# Editing a minibinder against a phosphoesterase

The binder covers a patch of the target phosphoesterase where several strands meet their adjoining loops and a short stretch of helix. This surface mixes nonpolar side chains, exposed backbone and a few charges.

Target sequence: MKLVGLISDTHIPSKAKAIPNEVFEVFNGVNLILHAGDLTQLSVVDELEQLAPVVAVSGNMDPDEVRKRLPKMNYVTVYNWKIGVIHDPGVFMGTRRMKTMAKQKNLDILVFGHTHRPSFKRAEEVLFINPGSPTNPLPPFITKPSVALLKITKENIEPEIIKI

Starting binder, 63 residues: MSPEQRLFRFALREIREVAENGSEEELEALKARFRRLLSPRLSKRRIDALDIMFETYEAQFRQ

Folding the sequences together gives this model.
């Protein structure tokens, strides 16, 4: 069994001074962290790397310094499950674009962000998951801050949204 | 930074370097060397993390 932490849209420093302590508590013991973009400073990666390796992508609000260092899309493989990470898979153009991307890239899991709203959905044998934002949930005062966990075995992928 | 965390970060850097600038054969050799040298010095959680990184880069060579 492998445990993967999912986090997105941290928006540090514009929306919060630091990663909330609850993130470090929830991610205690993970083997890997995926950051789906809008960091917005590279020190977010350094802080999370105290817990586990971080694989990250850039998002639409990330400055040029971050965009030069982080790709728009990234991938990991865990027990032959192929996981893609992208900030905005075209969320406002409906789910068809996400499904097409996942098929073209042979993904089992697509991790994304952008909306600041946590969700997951299985479609066409692909898990689509957005961990939301731990610092700037949208709409404010309705959506709670969140991250997510993936519990991965050779047979199964179990997603869980964790409200913090 | 603890000695274990320093060793782990060094291991991650070496894996990334070989994946970007080396060959699949070099990556497999590195994996065998790390299993021998790092298993008694790193926690299971960190060994599992390195295994994910090796698997990820191995899959990329096979594309």
């Amino acid at each position: 069994m492998k445990l993967v932490g999912l986090i997105s849209d941290t928006h540090i420093p514009s929306k919060a001074k630091a990663i909330p302590n609850e993130v470090f508590e929830v991610f205690n013991g993970v083997n890997l962290i995926l950051h789906a973009g809008d960091l917005t400073q590279l020190s977010v990666v350094d802080e999370l790397e105290q817990l586990a390796p971080v694989v990250a992508v850039s998002g639409n609000m990330d400055p040029d310094e971050v965009r030069k260092r982080l790709p728009k899309m990234n991938y990991v493989t865990v027990y032959n499950w192929k996981i893609g990470v992208i900030h905005d898979p075209g969320v406002f153009m409906g789910t068809r674009r996400m499904k097409t991307m996942a098929k073209q890239k042979n993904l089992d899991i697509l991790v994304f962000g952008h909306t600041h709203r946590p969700s997951f959905k299985r479609a066409e044998e692909v898990l689509f998951i957005n961990p939301g934002s731990p610092t700037n949930p949208l709409p404010p005062f309705i959506t709670k801050p969140s991250v997510a966990l993936l519990k991965i075995t050779k047979e199964n992928i179990e997603p869980e949204i964790i409200k913090i | 930074m603890s000695p274990e965390q320093r060793l782990f970060r060094f291991a991650l850097r070496e894996i990334r370097e070989v994946a970007e600038n080396g060959s699949e054969e070099e990556l497999e050799a590195l994996k065998a060397r790390f299993r021998r040298l790092l298993s008694p010095r790193l926690s299971k959680r960190r060994i599992d993390a390195l295994d994910i990184m090796f698997e990820t880069y191995e899959a990329q060579f096979r594309q």

Binder helix 1 lays F8 and L12 against target loop residue P53, while R16 forms a salt bridge with target E49. Helix 3 runs from R45, beside the target's G29–N31 loop, past I52 to E55 and T56 at the target's V76–N80 segment.

All structures and binding effects here are computed, and none is measured. Each variant edits the parent, meaning the best binder so far. Residues belong to the binder unless marked as the target's.

## I52L, M53F and E55S

Combining I52L, M53F and E55S gives a far poorer predicted binder, with no reliable placement on the target. In the parent, I52 rests against target K2, L32 and V78, M53 grazes the surface, and E55 hydrogen-bonds to the backbone of target Y79 and N80. Serine is probably too short for those bonds, though either nonpolar edit could also spoil the fit.

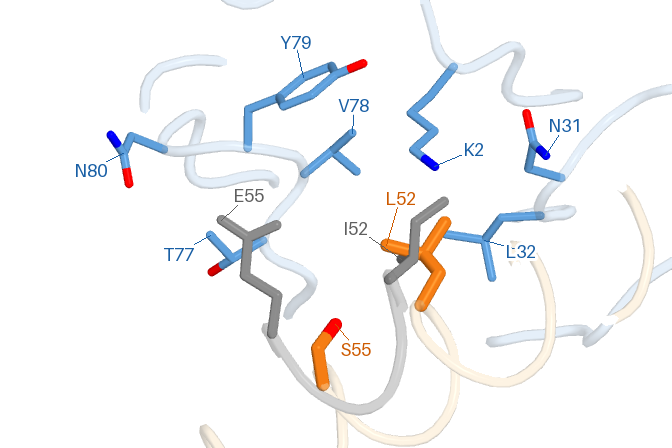
I52L and E55S beside target K2, L32 and T77–N80, with old side chains gray, new ones orange and target residues blue. The close-ups each come from a single predicted structure, whose polar contacts are dashed; the text goes by what most predictions agree on, which may be fewer bonds.

## F8L, R45D and I52V

With F8L, R45D and I52V, the variant is expected to be a much weaker binder. Its position is uncertain. Smaller side chains at 8 and 52 may cover target P53 and L32 less well, and aspartate is unlikely to replace the hydrogen bond from R45 to the backbone of target L51.

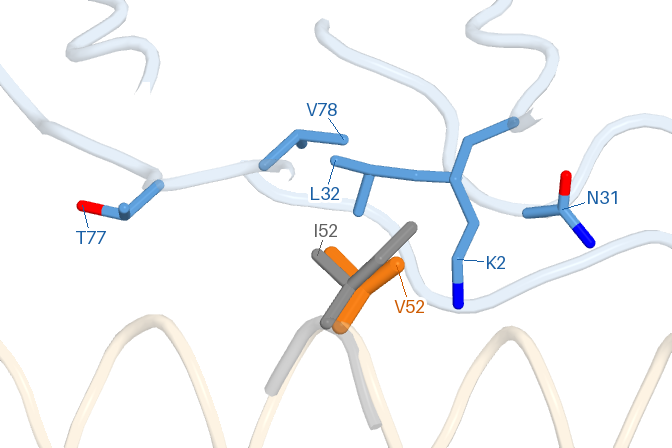
I52V near target K2, L32 and V78.

## R9Y, E55R and A59S

R9Y, E55R and A59S make a much poorer predicted binder, and no dependable complex emerges. The parent's R9 only brushes target E49, while A59 lies against target T77. E55R is a plausible cause, since it replaces a hydrogen-bond acceptor with a donor beside the target backbone, but it is not tested alone.

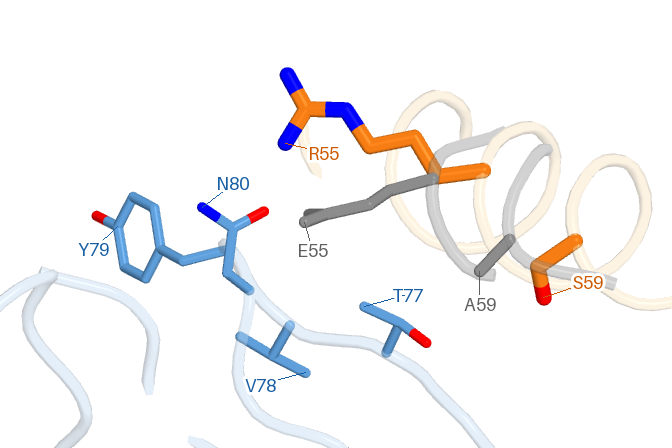
E55R and A59S beside target T77–N80.

## R16M, R46M and I52V

The variant carrying R16M, R46M and I52V is a far poorer predicted binder. Its contacts cannot be assigned. Methionine cannot keep the R16 salt bridge to target E49, and valine trims a well-surrounded side chain. R46 has little contact to lose.

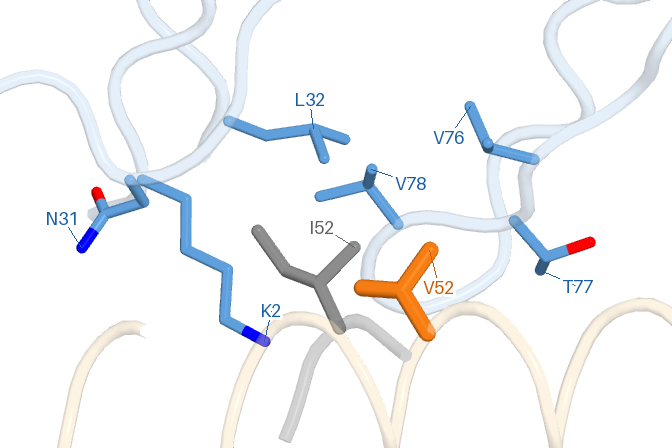
I52V among target K2, N31, L32 and V76–V78.

## S39R and R45I

S39R with R45I yields a better predicted binder, and both edits are carried forward. Position 39 has no lasting target contact before or after. I45 still meets target G29 and keeps its backbone hydrogen bond to target N31, but gives up arginine's contacts with target V30 and L51.

Elsewhere, R16 gains a hydrogen bond to the backbone of target V54, and I52 reaches target N31. The benefit may therefore come from a resettling of the whole binder.

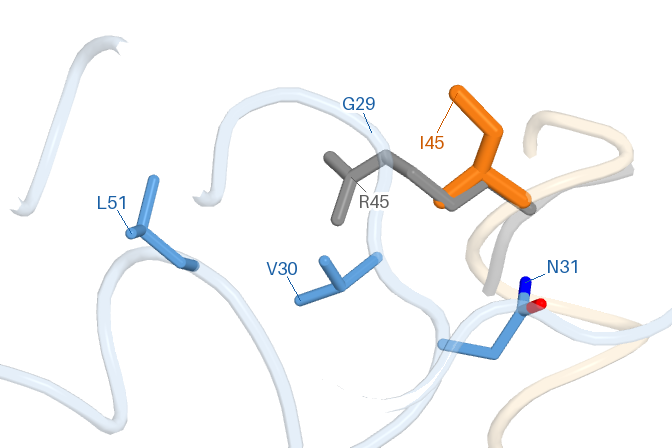
R45I beside target G29, V30, N31 and L51.

## R9E, R16Q and R46K

R9E, R16Q and R46K are expected to produce a far weaker binder. No trustworthy arrangement is found. R9 and R46 are peripheral in the parent, whereas R16 engages target E49 and V54. Glutamine removes the salt bridge, and E9 may add repulsion near target D46.

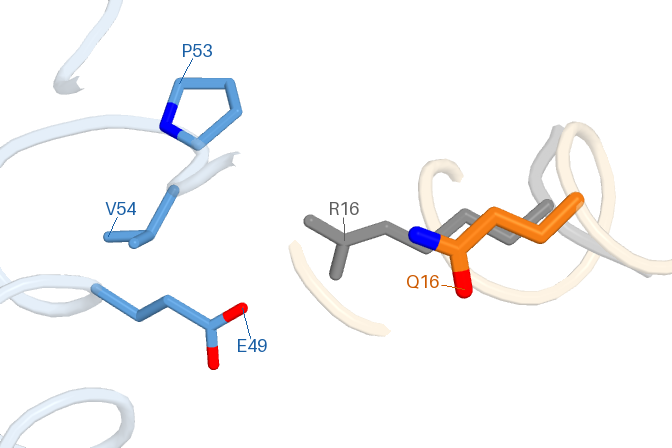
R16Q near target E49, P53 and V54.

## Q5Y and E55Q

Pairing Q5Y with E55Q gives a poorer predicted binder. Y5 gains contact with target Q50. Q55 retains target T77 and the backbone bond to target Y79, but loses target V78 and N80, while I52 slips from target N31. An amide may be an incomplete substitute here for a carboxylate, which has two accepting oxygens.

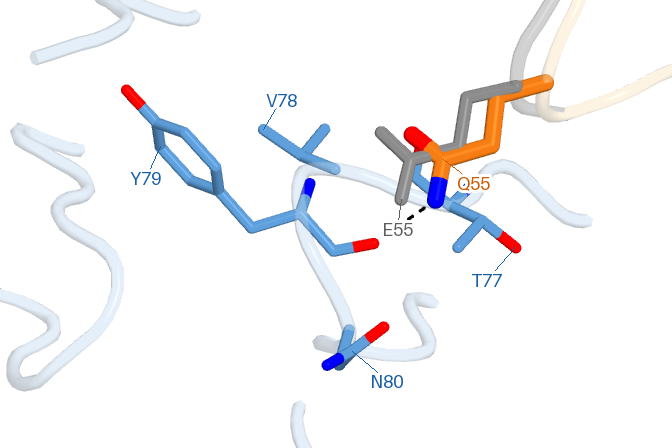
E55Q beside target T77, V78, Y79 and N80.

## F8R, E55Y and A59T

F8R, E55Y and A59T leave a much poorer predicted binder, whose docking is unresolved. Arginine brings charge where F8 covers nonpolar target P53, and tyrosine puts a bulky ring where E55 bonds to the target backbone. Either seems more disruptive than changing A59, which now only skims target T77.

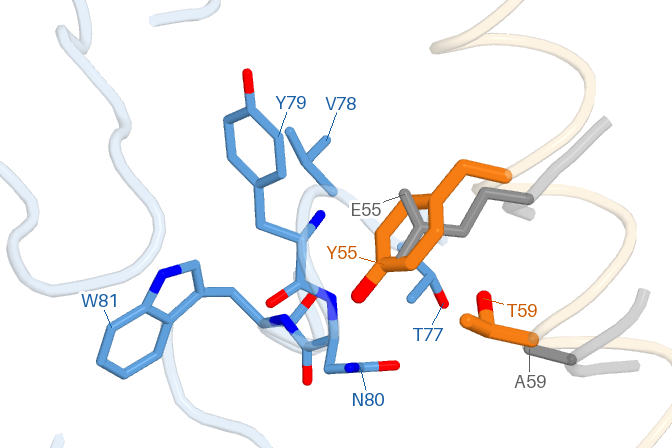
E55Y and A59T, laid onto the parent's pose, near target T77–W81.

## A49G and M53H

After A49G and M53H, the design is expected to be a much weaker binder. It has no convincing placement. Both original residues lie against target P53, and A49 also meets target N31. Glycine removes a methyl group and tends to loosen helices, while histidine is more polar than methionine, so both may erode this contact.

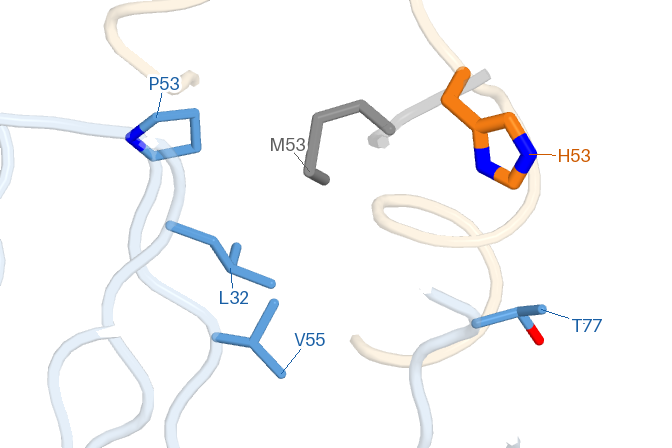
M53H near target L32, P53, V55 and T77.

## A49N, E55I and Q60G

A49N, E55I and Q60G together give a far poorer predicted binder, without a dependable interface model. Isoleucine cannot make the side-chain hydrogen bonds of E55, and asparagine may crowd target N31 and P53. Q60 scarcely reaches target Y75, although glycine there could fray the helix.

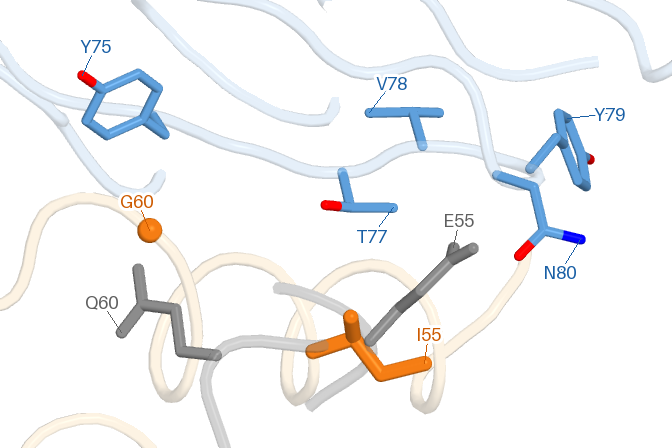
E55I and Q60G, laid onto the parent's pose, near target Y75 and T77–N80.

## L12D and I52Y

The L12D and I52Y variant is expected to be a far weaker binder. Where it sits is unclear. Aspartate puts a charge at the nonpolar contact with target P53, and tyrosine may be too large for the space among target K2, N31, L32 and V78.

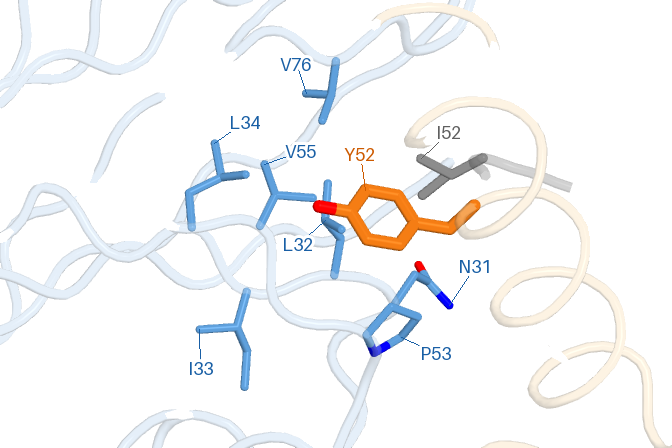
I52Y, laid onto the parent's pose, near target N31–L34, P53, V55 and V76.

## A49S and D51E

A49S plus D51E makes a better predicted binder, which becomes the parent. S49 preserves alanine's contacts with target N31 and P53 and adds a hydrogen bond to the backbone of target N31. E51, one methylene longer than aspartate, turns a marginal contact with target K2 into a salt bridge. Both gains plausibly help, but their shares cannot be separated.

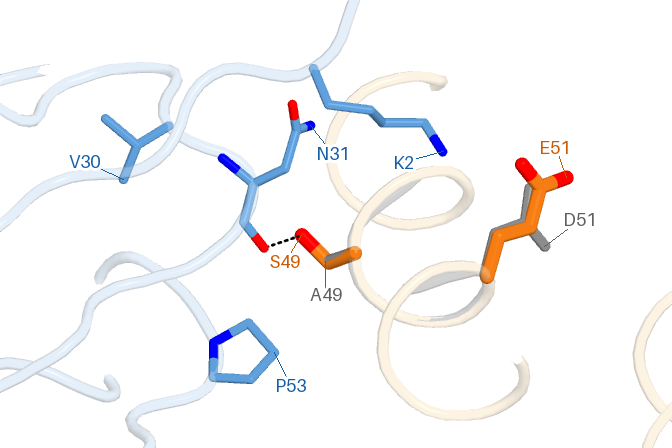
A49S and D51E beside target K2, V30, N31 and P53.

## F8V and I45V

F8V and I45V result in a poorer predicted binder. V45 keeps isoleucine's contacts, but V8 hardly reaches target P53. R16 loses both its bonds to the target, and S49 fits less closely against target N31. New contacts from R46 and M53 apparently do not compensate. Losing the phenyl ring may let helix 1 shift.

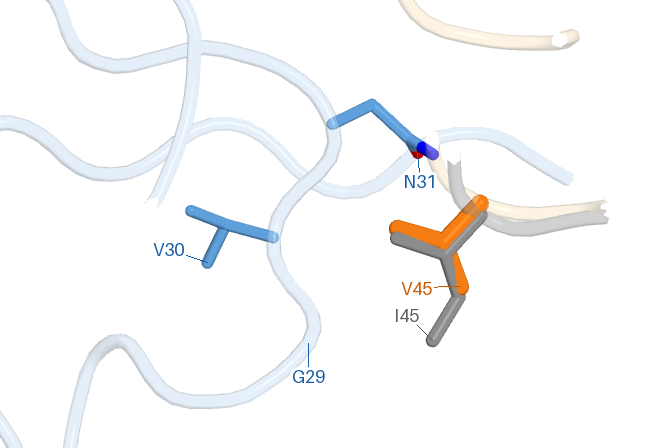
I45V beside target G29, V30 and N31.

## L37A and I45Q

With L37A and I45Q, predicted binding is essentially unchanged, and the parent stays. Neither residue at 37 engages the target steadily. Q45 keeps the contacts with target G29 and N31 and adds a hydrogen bond to the backbone of target V30. An extra bond thus need not bring a net gain.

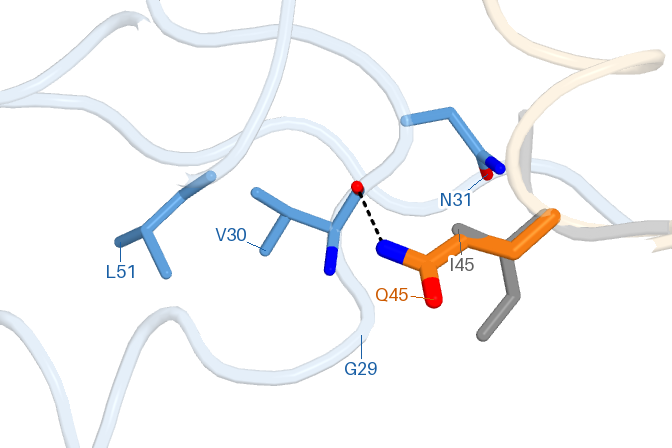
I45Q near target G29–N31 and L51.

## D48E and Q60Y

D48E with Q60Y is expected to give a weaker binder. E48 stays against target K2 and adds a hydrogen bond to target N31, while Y60 loses a faint contact with target Y75. These contacts do not explain the decline.

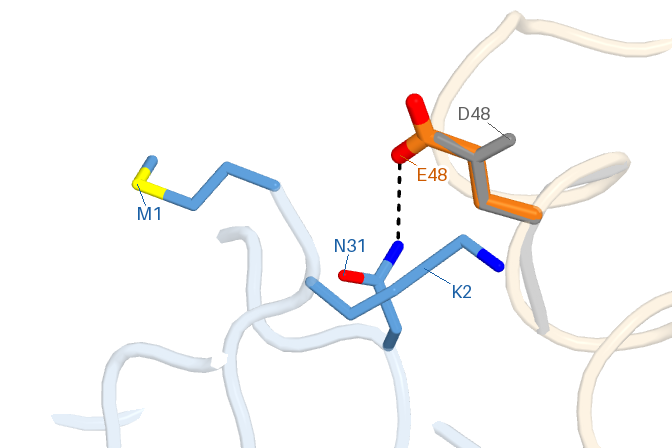
D48E beside target M1, K2 and N31.

## A11I, I45Q and D48G

A11I, I45Q and D48G produce a better predicted binder, and all three are kept. I11 makes no sustained target contact, Q45 again bonds to the backbone of target V30, and G48 largely withdraws from target K2.

Since I45Q brings no gain alongside L37A, the other edits or the combination may matter. I11 might improve packing within the binder, and G48 might relieve crowding, but neither idea is tested separately.

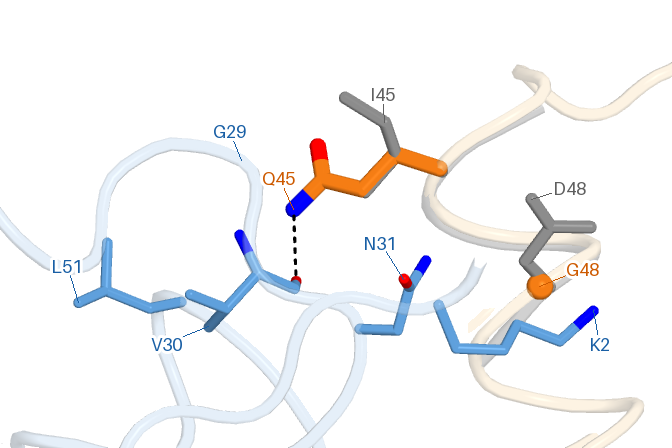
I45Q and D48G near target K2, G29–N31 and L51.

## E20Q and K44E

E20Q and K44E give a comparable predicted binder, so the parent is retained. Neither position holds a contact with the target before or after, which may be why the charge changes are tolerated.

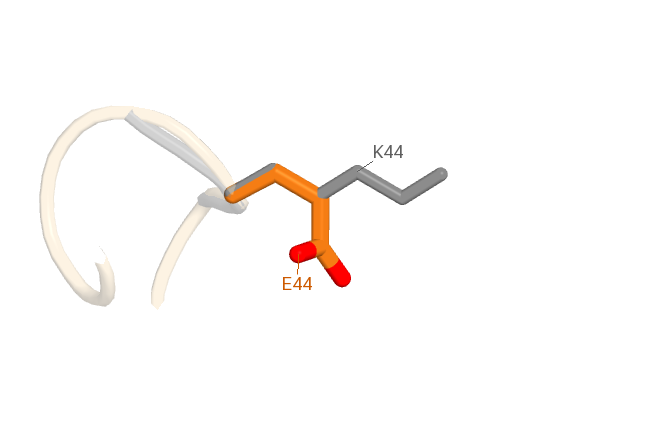
K44E, with no target residue close enough to be drawn.

## The resulting design

The best design differs from the start by A11I, S39R, R45Q, D48G, A49S and D51E. It is expected to be a far stronger binder than the starting design, and its interface is modelled with confidence.

Final sequence: MSPEQRLFRFILREIREVAENGSEEELEALKARFRRLLRPRLSKQRIGSLEIMFETYEAQFRQ

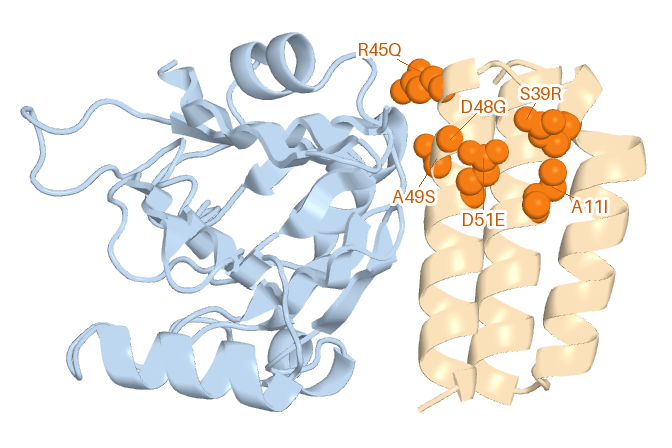
The whole final complex, with the target pale blue, the binder pale orange and side chains that differ from the start as orange spheres.

## What this target wants from a binder

The predictions favor nonpolar cover over target P53, supplied by F8, L12 and M53, with isoleucine at 52 fitting among target K2, N31, L32 and V78.

Around this center they favor polar side chains of the right reach. R16 pairs with target E49, and E51 with target K2. Exposed target backbone takes hydrogen bonds from a small serine at 49, glutamate at 55 and threonine at 56, with R46 also contributing in the final design. Position 45 is more permissive, perhaps because its bond to target N31 uses its own backbone.

The predictions disfavor variants that shrink or charge the residues covering target P53, reshape I52, remove the charge of R16 or replace the E55 carboxylate. Because every variant combines edits, these preferences are inferred from recurring patterns, and the contribution of any single edit remains uncertain.